The target is Carrier domain-containing protein, from Actinomycetes.

Target sequence: MDTRFTSRSPEISPREVSVVAQAWDDRFEKVLREAVPALPADTPLLPDLQLIAAGLDSVGIVKLMMRLEQEYRTEFAFELLNFQIFSTPATLWDAVSGALARTGTAGTDA

Starting binder: SEEEFEELMKEFAAEFRDSDLDEEFVDLVLQLFIRLRERSGGKSDREIIERIFKFLEEIAEEMEEQ

Structure prediction before any mutation:
């Protein structure tokens, strides 16, 4: 139906990308990519990427948990012991966001 | 205790997977155990280790389905 968008240039200004393109920040993406080294650097980290299929293993999950707790200064280890949270970047970010919202102010959304 | 942790590790590892426990894996489980113990408020060492191995088993099953 809309074929014009299939050829859209990936040339986007860094400012516009950082404002709108994703729910998480660069820090989350860096930490997550370190846990999935088989994921090519030029492949976008899509919200529905199946992380375990992409190469996230049990060692990577434990390391990812520890890095996220350190980076976000939060304690959500028991909440992260549900492997379904690690299914995709979106589910993982939802868990991180929930932990941060609990320490700050609930219902703070744009 | 550390001695109790080692005994529980052997027990659960033998029950859930092949006994191929390498040093890195044991260290990661130990680190996770320490963190969960600090946050669990009253859970026994056995309960915490059992939870960790259940979690690891679920991951292993997902990896085999890929």
């Amino acid at each position: 139906m809309d074929t014009r968008f299939t050829s859209r240039s990936p040339e986007i200004s860094p400012r516009e990308v950082s404002v709108v393109a994703q729910a998480w920040d660069d820090r989350f993406e860096k930490v997550l990519r370190e846990a999935v080294p088989a994921l090519p650097a030029d492949t976008p980290l899509l919200p529905d990427l199946q992380l375990i299929a992409a190469g996230l293993d049990s060692v990577g999950i434990v390391k990812l948990m520890m890095r996220l707790e350190q980076e976000y200064r939060t304690e959500f280890a028991f909440e992260l012991l549900n492997f379904q949270i690690f299914s995709t970047p979106a589910t993982l970010w939802d868990a991180v966001s929930g932990a941060l919202a609990r320490t700050g102010t609930a219902g703070t959304d744009a | 205790s550390e001695e109790e942790f080692e005994e529980l590790m052997k027990e659960f590892a033998a029950e859930f997977r092949d006994s191929d426990l390498d040093e890195e894996f044991v260290d990661l489980v130990l680190q996770l155990f320490i963190r969960l113990r600090e946050r669990s408020g009253g859970k026994s060492d056995r309960e915490i280790i059992e939870r960790i191995f259940k979690f690891l088993e679920e991951i292993a099953e997902e990896m085999e389905e890929q």

All structures here are computed, and the effect of each swap is inferred from those predictions rather than measured.

## Mutant 1: four charged positions

In the event of Glu24Asp/Arg35Met/Arg39Tyr/Glu58Tyr, affinity for the target will probably fall steeply. In the starting binder, which serves as the template, Glu24 forms a salt bridge with target Lys63, Arg35 and Arg39 both pair with target Glu69, and Glu58 rests against target Phe83. The mutant cannot be placed reliably on the target. Removing both positive partners of Glu69 may contribute, but no single swap can be blamed.

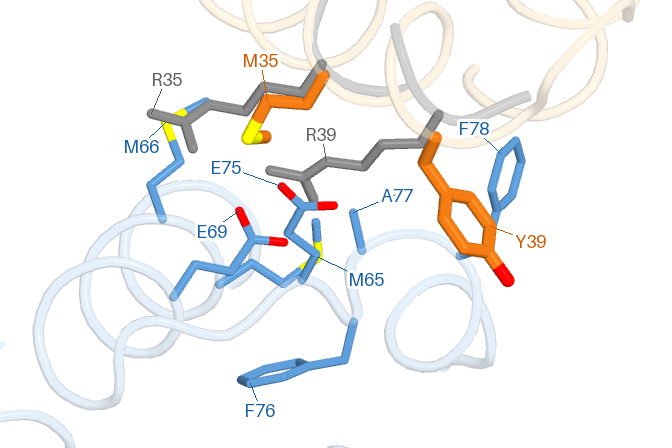
Arg39Tyr and Arg35Met, laid onto the template's pose near target Glu69 and Glu75, with old side chains gray, new ones orange and target residues blue. Throughout, dashed lines are the polar contacts of just the one model drawn; only those that persist from model to model count as bonds in the text.

## Mutant 2: histidine at 39

Under Arg39His, the predicted affinity hardly moves. The shorter, largely neutral histidine in the binder's second helix gives up the salt bridge to target Glu69 but still lies against target Glu75. That bridge seems dispensable, at least while binder Arg35 remains. The template is unchanged.

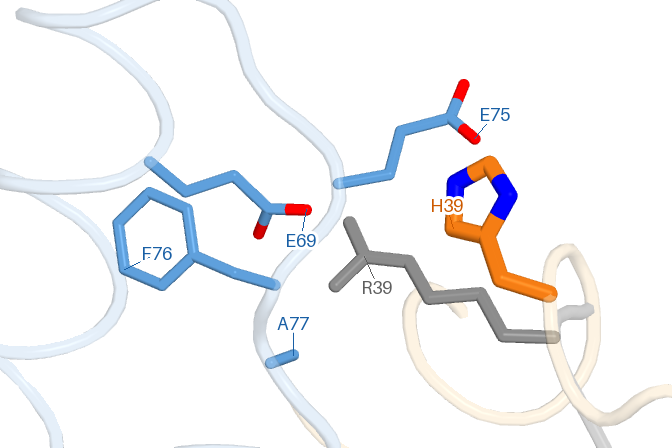
Arg39His beside target Glu69 and Glu75.

## Mutant 3: glutamine at 39

The Arg39Gln mutant is expected to bind about as well as the template. Glutamine replaces the salt bridge with a hydrogen bond to target Glu69, keeps the contact with Glu75 and adds a hydrogen bond to the backbone of Ala77. The new bonds bring no net gain, so this position appears tolerant of different polar side chains. Arginine stays.

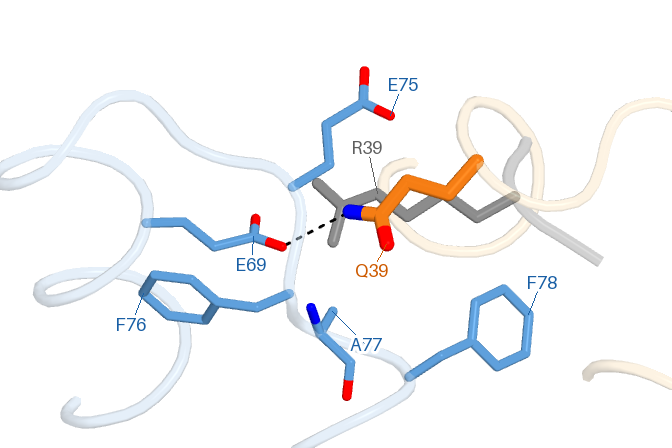
Arg39Gln with target Glu69, Glu75 and Ala77.

## Mutant 4: the second and third helices

According to the structural model, Arg35Asn/Leu36Arg/Ile59Val/Glu62Leu weakens binding, and no dependable arrangement of the complex emerges. In the template, binder Arg35 pairs with target Glu69 and Leu36 nestles against target Ala77, Phe78 and Leu81. On the third helix, Ile59 meets target Ile61, and Glu62 meets target Ile52 and Phe83. A charge in the nonpolar surroundings of position 36 is a plausible liability, though untested alone. The mutant is dropped.

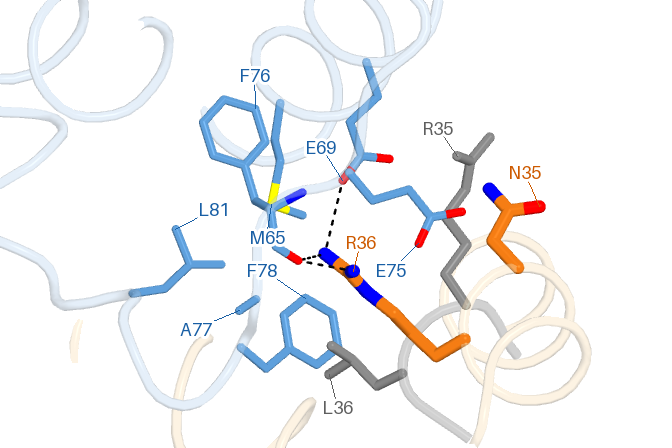
Leu36Arg and Arg35Asn near target Glu69, Ala77, Phe78 and Leu81.

## Mutant 5: positions 24, 32, 55 and 59

With Glu24Asp/Leu32Lys/Phe55Ile/Ile59Leu, affinity will probably drop sharply. The binding geometry becomes uncertain, leaving only the old contacts as a guide. Binder Phe55 spans target Ile61, Leu81, Asn82, Phe83 and Phe86, a surface that isoleucine would struggle to cover. Lysine at 32 brings a charge close to target Val62, Met65, Met66 and Leu81. Either could be costly, as could disturbing Glu24's bridge to target Lys63 or Ile59's fit against target Ile61. The template stands.

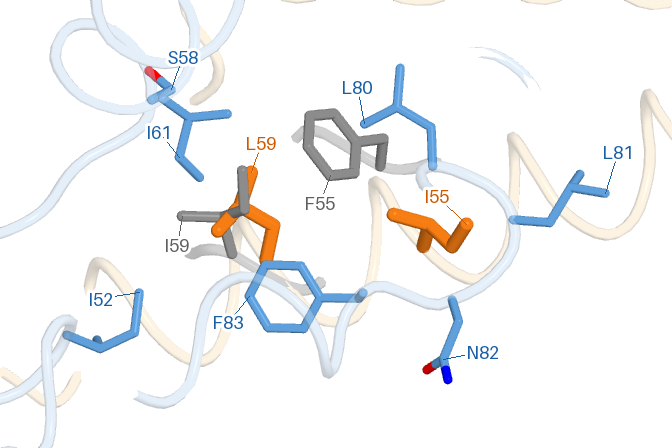
Phe55Ile and Ile59Leu near target Ile61, Leu81, Asn82 and Phe83.

## Mutant 6: lysine at 40

Under Ser40Lys, the modelled affinity stays about level. This residue sits in the loop after the binder's second helix, and both serine and lysine lean on target Phe78. The added length and charge find no new partner, and the swap is not kept.

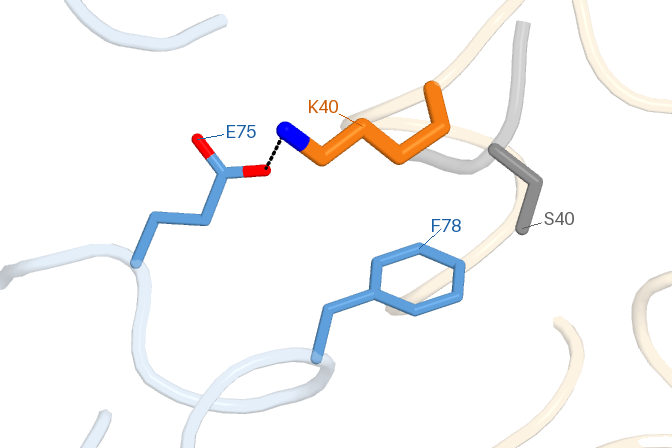
Ser40Lys near target Phe78 and Glu75.

## Mutant 7: positions 4, 35, 36 and 63

For Glu4Ala/Arg35His/Leu36Tyr/Met63Val, predicted binding is greatly enhanced. Binder His35 trades arginine's salt bridge for a hydrogen bond to the same target Glu69 and also contacts target Met66. Tyr36 retains leucine's contacts with target Phe78 and Leu81, reaches Met65 in place of Ala77, and hydrogen-bonds to the backbone of Phe76. Tyrosine suits such a site, offering a ring to the nonpolar side chains and a hydroxyl to the main chain. Val63 touches target Ile52 and Asp57 as methionine did, while position 4, on the first helix, has no lasting contact before or after.

Elsewhere, binder Glu24, Leu28 and Leu32 gain contacts with target Val59, Ser58 and Val62, respectively. Leu28 leaves target Lys63, and Arg39 loses its bridge to Glu69. The new chemistry at 35 and 36 is a likely source of the gain, but the credit belongs to the set. This mutant becomes the template.

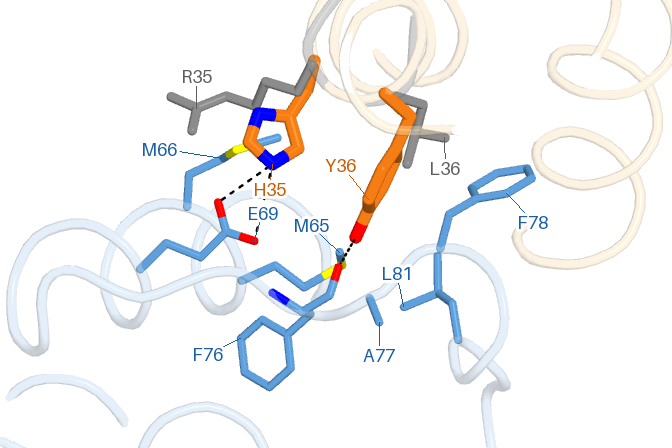
Leu36Tyr and Arg35His among target Met65, Met66, Glu69, Phe76, Phe78 and Leu81.

## Mutant 8: positions 35, 40, 49 and 62

According to the structural model, His35Leu/Ser40Asn/Ile49Leu/Glu62Ala greatly reduces binding. Binder Leu35 only grazes target Glu69, losing histidine's hydrogen bond and its contact with Met66. The other swaps look milder: Asn40 settles against target Phe78, position 49 stays off the interface, and Ala62 still meets target Ile52 and Phe83. Binder Arg39 regains its salt bridge, but Glu24, Leu28 and Ile48 each lose a contact. Position 35 is the main suspect, and the template is retained.

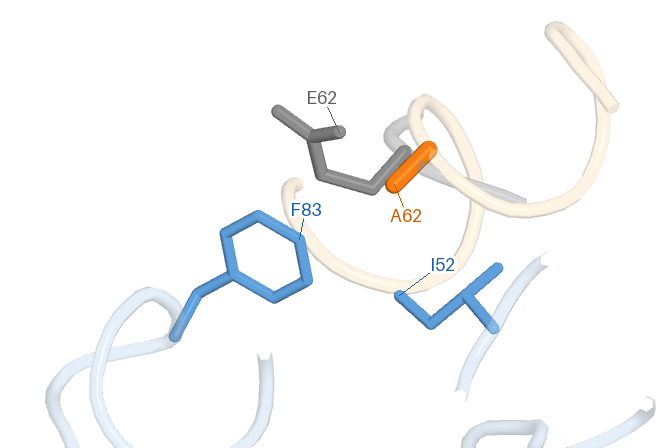
Glu62Ala beside target Ile52 and Phe83.

## Mutant 9: phenylalanine at 32

In the event of Leu32Phe, affinity will probably decrease substantially. Binder Leu32 fits against target Val62 and Met65, and phenylalanine keeps both while extending to Phe78 and Leu81. These, however, are partners of binder Tyr36, which now loses Leu81 and its hydrogen bond to the Phe76 backbone. Binder Glu24 also parts from target Val59. The larger ring seems to crowd a well-placed neighbor, so leucine stays.

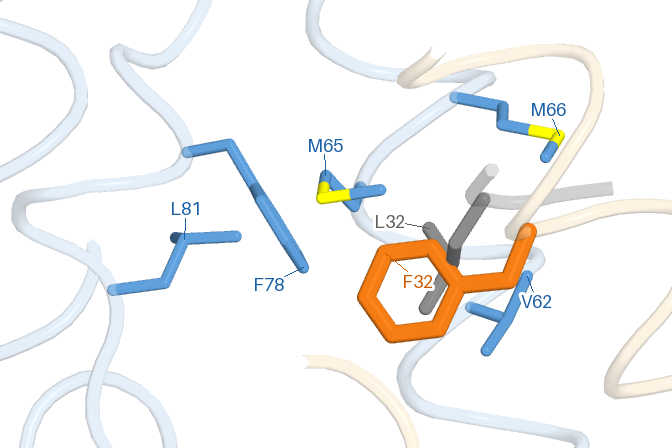
Leu32Phe facing target Val62, Met65, Phe78 and Leu81.

## Mutant 10: leucine at 48

Under Ile48Leu, the predicted affinity moves upward. Both side chains, on the binder's third helix, lie against target Phe78, so the contacts do not explain the gain. Leucine branches farther from the backbone and generally favors helices more than isoleucine, which may improve the local fit. The swap joins the template.

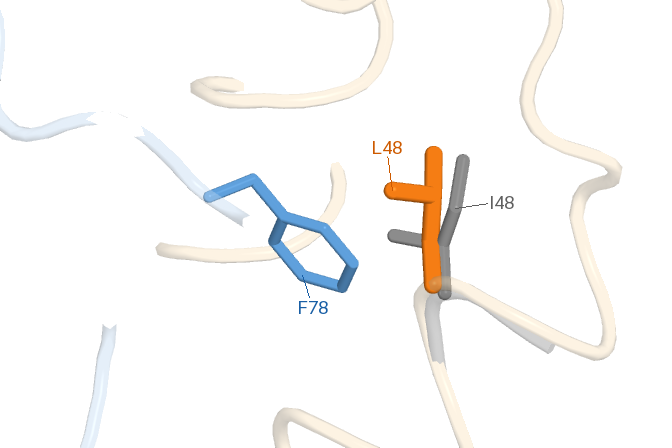
Ile48Leu against target Phe78.

## Mutant 11: asparagine at 66

In the Gln66Asn mutant, binding is predicted to be preserved. The binder's last residue, now shorter by a methylene group, lets go of target Ile52 and keeps Ala53. This contact at the end of the chain seems to matter little, and the template keeps glutamine.

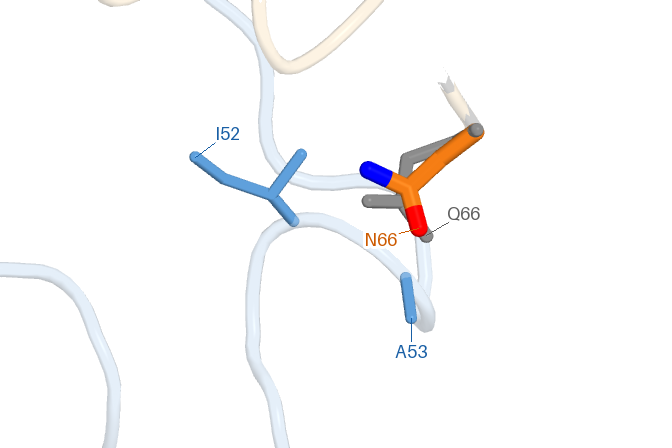
Gln66Asn near target Ile52 and Ala53.

## Mutant 12: positions 28, 43, 47 and 58

According to the structural model, Leu28Arg/Lys43Gly/Glu47Asn/Glu58Tyr severely weakens binding, leaving the binder without a well-defined position. In the template, Leu28 covers target Ser58, Val59 and Val62, a mostly nonpolar patch ill suited to arginine. Lys43, in the binder's loop, lies along target Phe78 and forms a salt bridge with Glu79, which glycine cannot do. Binder Glu47 merely brushes Phe78, and Glu58 touches target Phe83. The effects cannot be separated, and none of the swaps is kept.

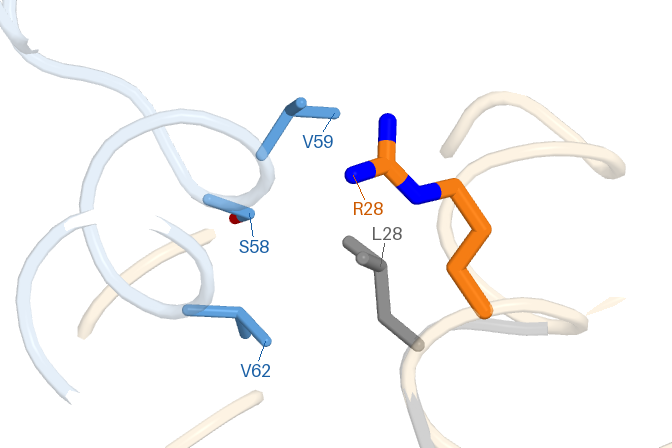
Leu28Arg, laid onto the template's pose beside target Ser58, Val59 and Val62.

## Mutant 13: leucine at 35

With His35Leu alone, affinity will probably fall a long way. Leucine reaches target Met66 and Glu69 but cannot hydrogen-bond to the carboxylate. Binder Tyr36 also loses its bond to the target Phe76 backbone, and Lys43 its bridge to target Glu79. A restored bridge from binder Arg39 to Glu69 does not compensate. Histidine appears to help hold the surrounding polar contacts in place, and its removal could suffice to explain mutant 8. It stays in the template.

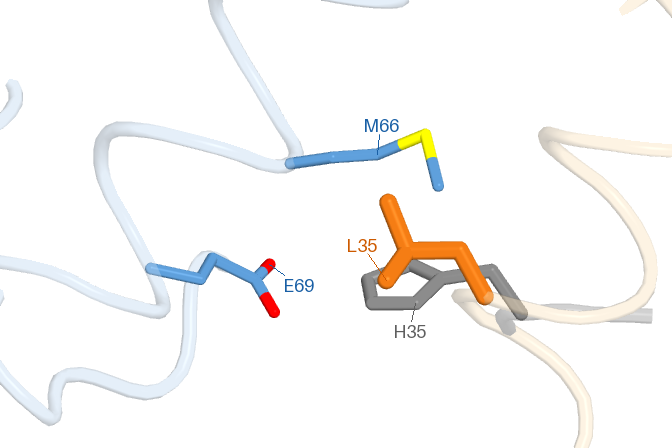
His35Leu beside target Met66 and Glu69.

## Mutant 14: valine at 52

Under the binder swap Ile52Val, the computed affinity declines steeply. Isoleucine on the third helix presses against target Phe78, whereas valine, one carbon smaller, loses that contact and only skims target Leu81. Neighboring binder Arg51 also loses its hydrogen bond to the Leu81 backbone. Although His35 gains contact with target Glu69, the surface around Phe78 seems to need isoleucine's full reach. The swap is discarded.

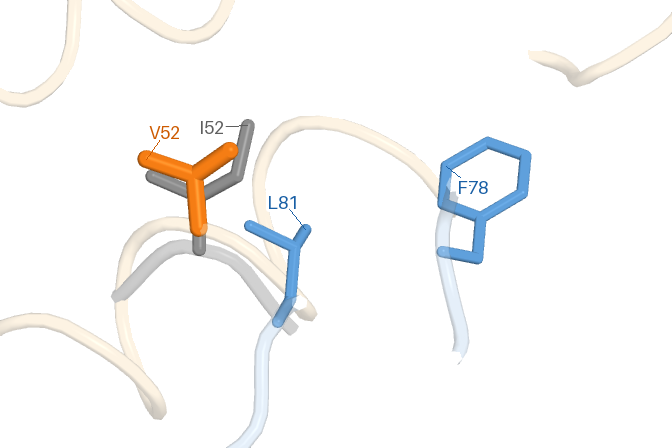
Binder Ile52Val near target Phe78 and Leu81.

## Mutant 15: alanine at 62

The Glu62Ala mutant shows essentially unchanged binding in the prediction. Alanine remains against target Phe83 and gives up target Ile52. The glutamate's length and charge seem unnecessary, which makes this swap an unlikely cause of the decline in mutant 8. The template is left as it is.

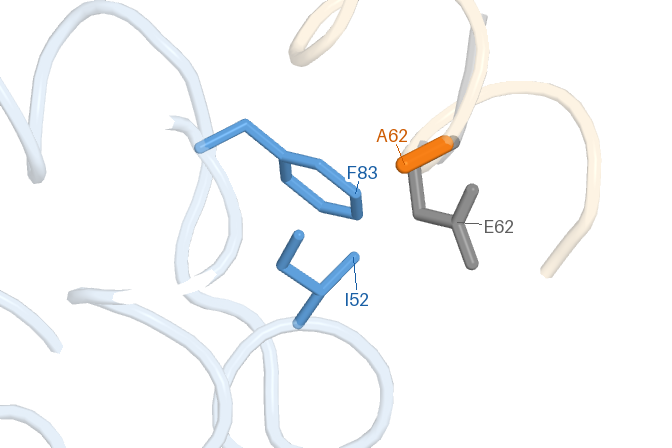
Glu62Ala with target Ile52 and Phe83.

## Mutant 16: positions 24, 28, 39 and 51

According to the structural model, Glu24Tyr/Leu28Tyr/Arg39Met/Arg51Phe strongly decreases binding, and no trustworthy complex forms. The tyrosines may be too bulky for the target surface at Ser58, Val59 and Val62, which binder Glu24 and Leu28 occupy. Phenylalanine's side chain cannot reproduce Arg51's hydrogen bonds to the backbone of target Phe78 and Leu81. Arg39, touching only target Glu75, seems a less likely cause. The template stands.

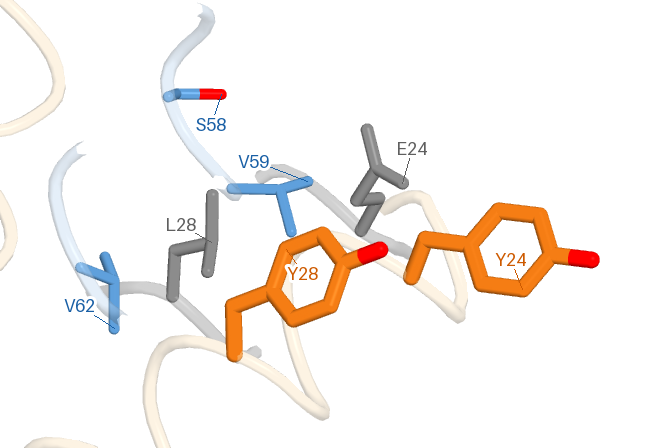
Leu28Tyr and Glu24Tyr near target Ser58, Val59 and Val62.

## Mutant 17: positions 24, 40, 51 and 58

In the event of Glu24Gln/Ser40Asn/Arg51His/Glu58Gly, affinity will probably stay put. Binder Gln24 keeps the contact with target Val59, and Asn40, like serine, hardly engages the target. His51 loses touch with target Glu79 but preserves both hydrogen bonds to the Phe78 and Leu81 backbone, suggesting that these matter more than arginine's charge. Gly58 retains only a faint contact with target Phe83. The mutant is not adopted.

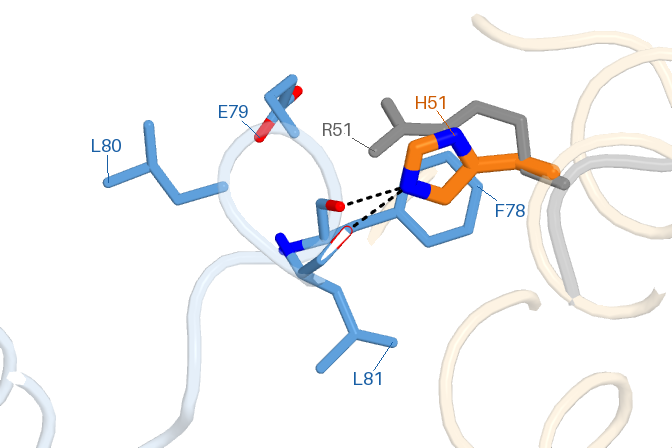
Arg51His beside target Phe78, Glu79 and Leu81.

## The resulting binder

The best design is mutant 10, carrying Glu4Ala/Arg35His/Leu36Tyr/Ile48Leu/Met63Val. It is predicted to bind far better than the starting binder, with a confidently modelled interface.

Final sequence: SEEAFEELMKEFAAEFRDSDLDEEFVDLVLQLFIHYRERSGGKSDRELIERIFKFLEEIAEEVEEQ

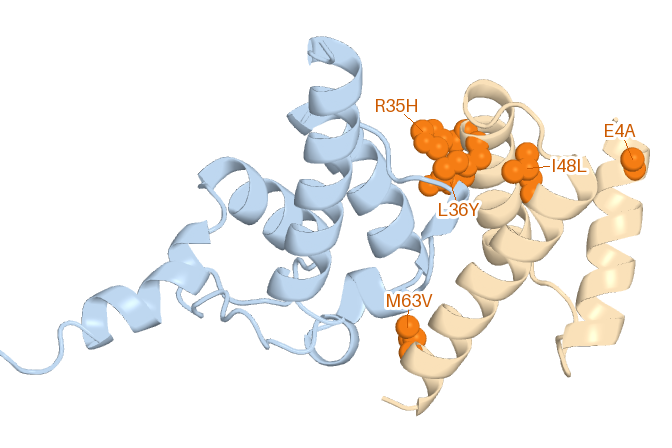
The final complex, with the target pale blue, the binder pale orange and side chains that differ from the start as orange spheres.

## What the target asks of a binder

The predictions favor closely fitted nonpolar side chains on the binder's second and third helices. Target Phe78 is best served by Leu48 and Ile52, and target Val62 and Met65 by Leu32. Binder Leu28 covers target Ser58, Val59 and Val62, and Phe55 spans the patch from target Ile61 to Phe86, although neither was varied alone.

The favored polar contacts are hydrogen bonds from binder His35 to target Glu69, from Tyr36 to the target Phe76 backbone, and from arginine or histidine at 51 to the target Phe78 and Leu81 backbone. Binder Lys43 adds a salt bridge to target Glu79. Binder positions 39, 40, 62 and 66 tolerate the single swaps tried.

The clearest things to avoid are enlarging binder Leu32 to phenylalanine, trimming binder Ile52 to valine and replacing His35 with leucine. Charges at 28, 32 or 36 also look risky, though they appear only in combined mutants. An added contact is a poor bargain in these predictions when it displaces a neighbor's hydrogen bond.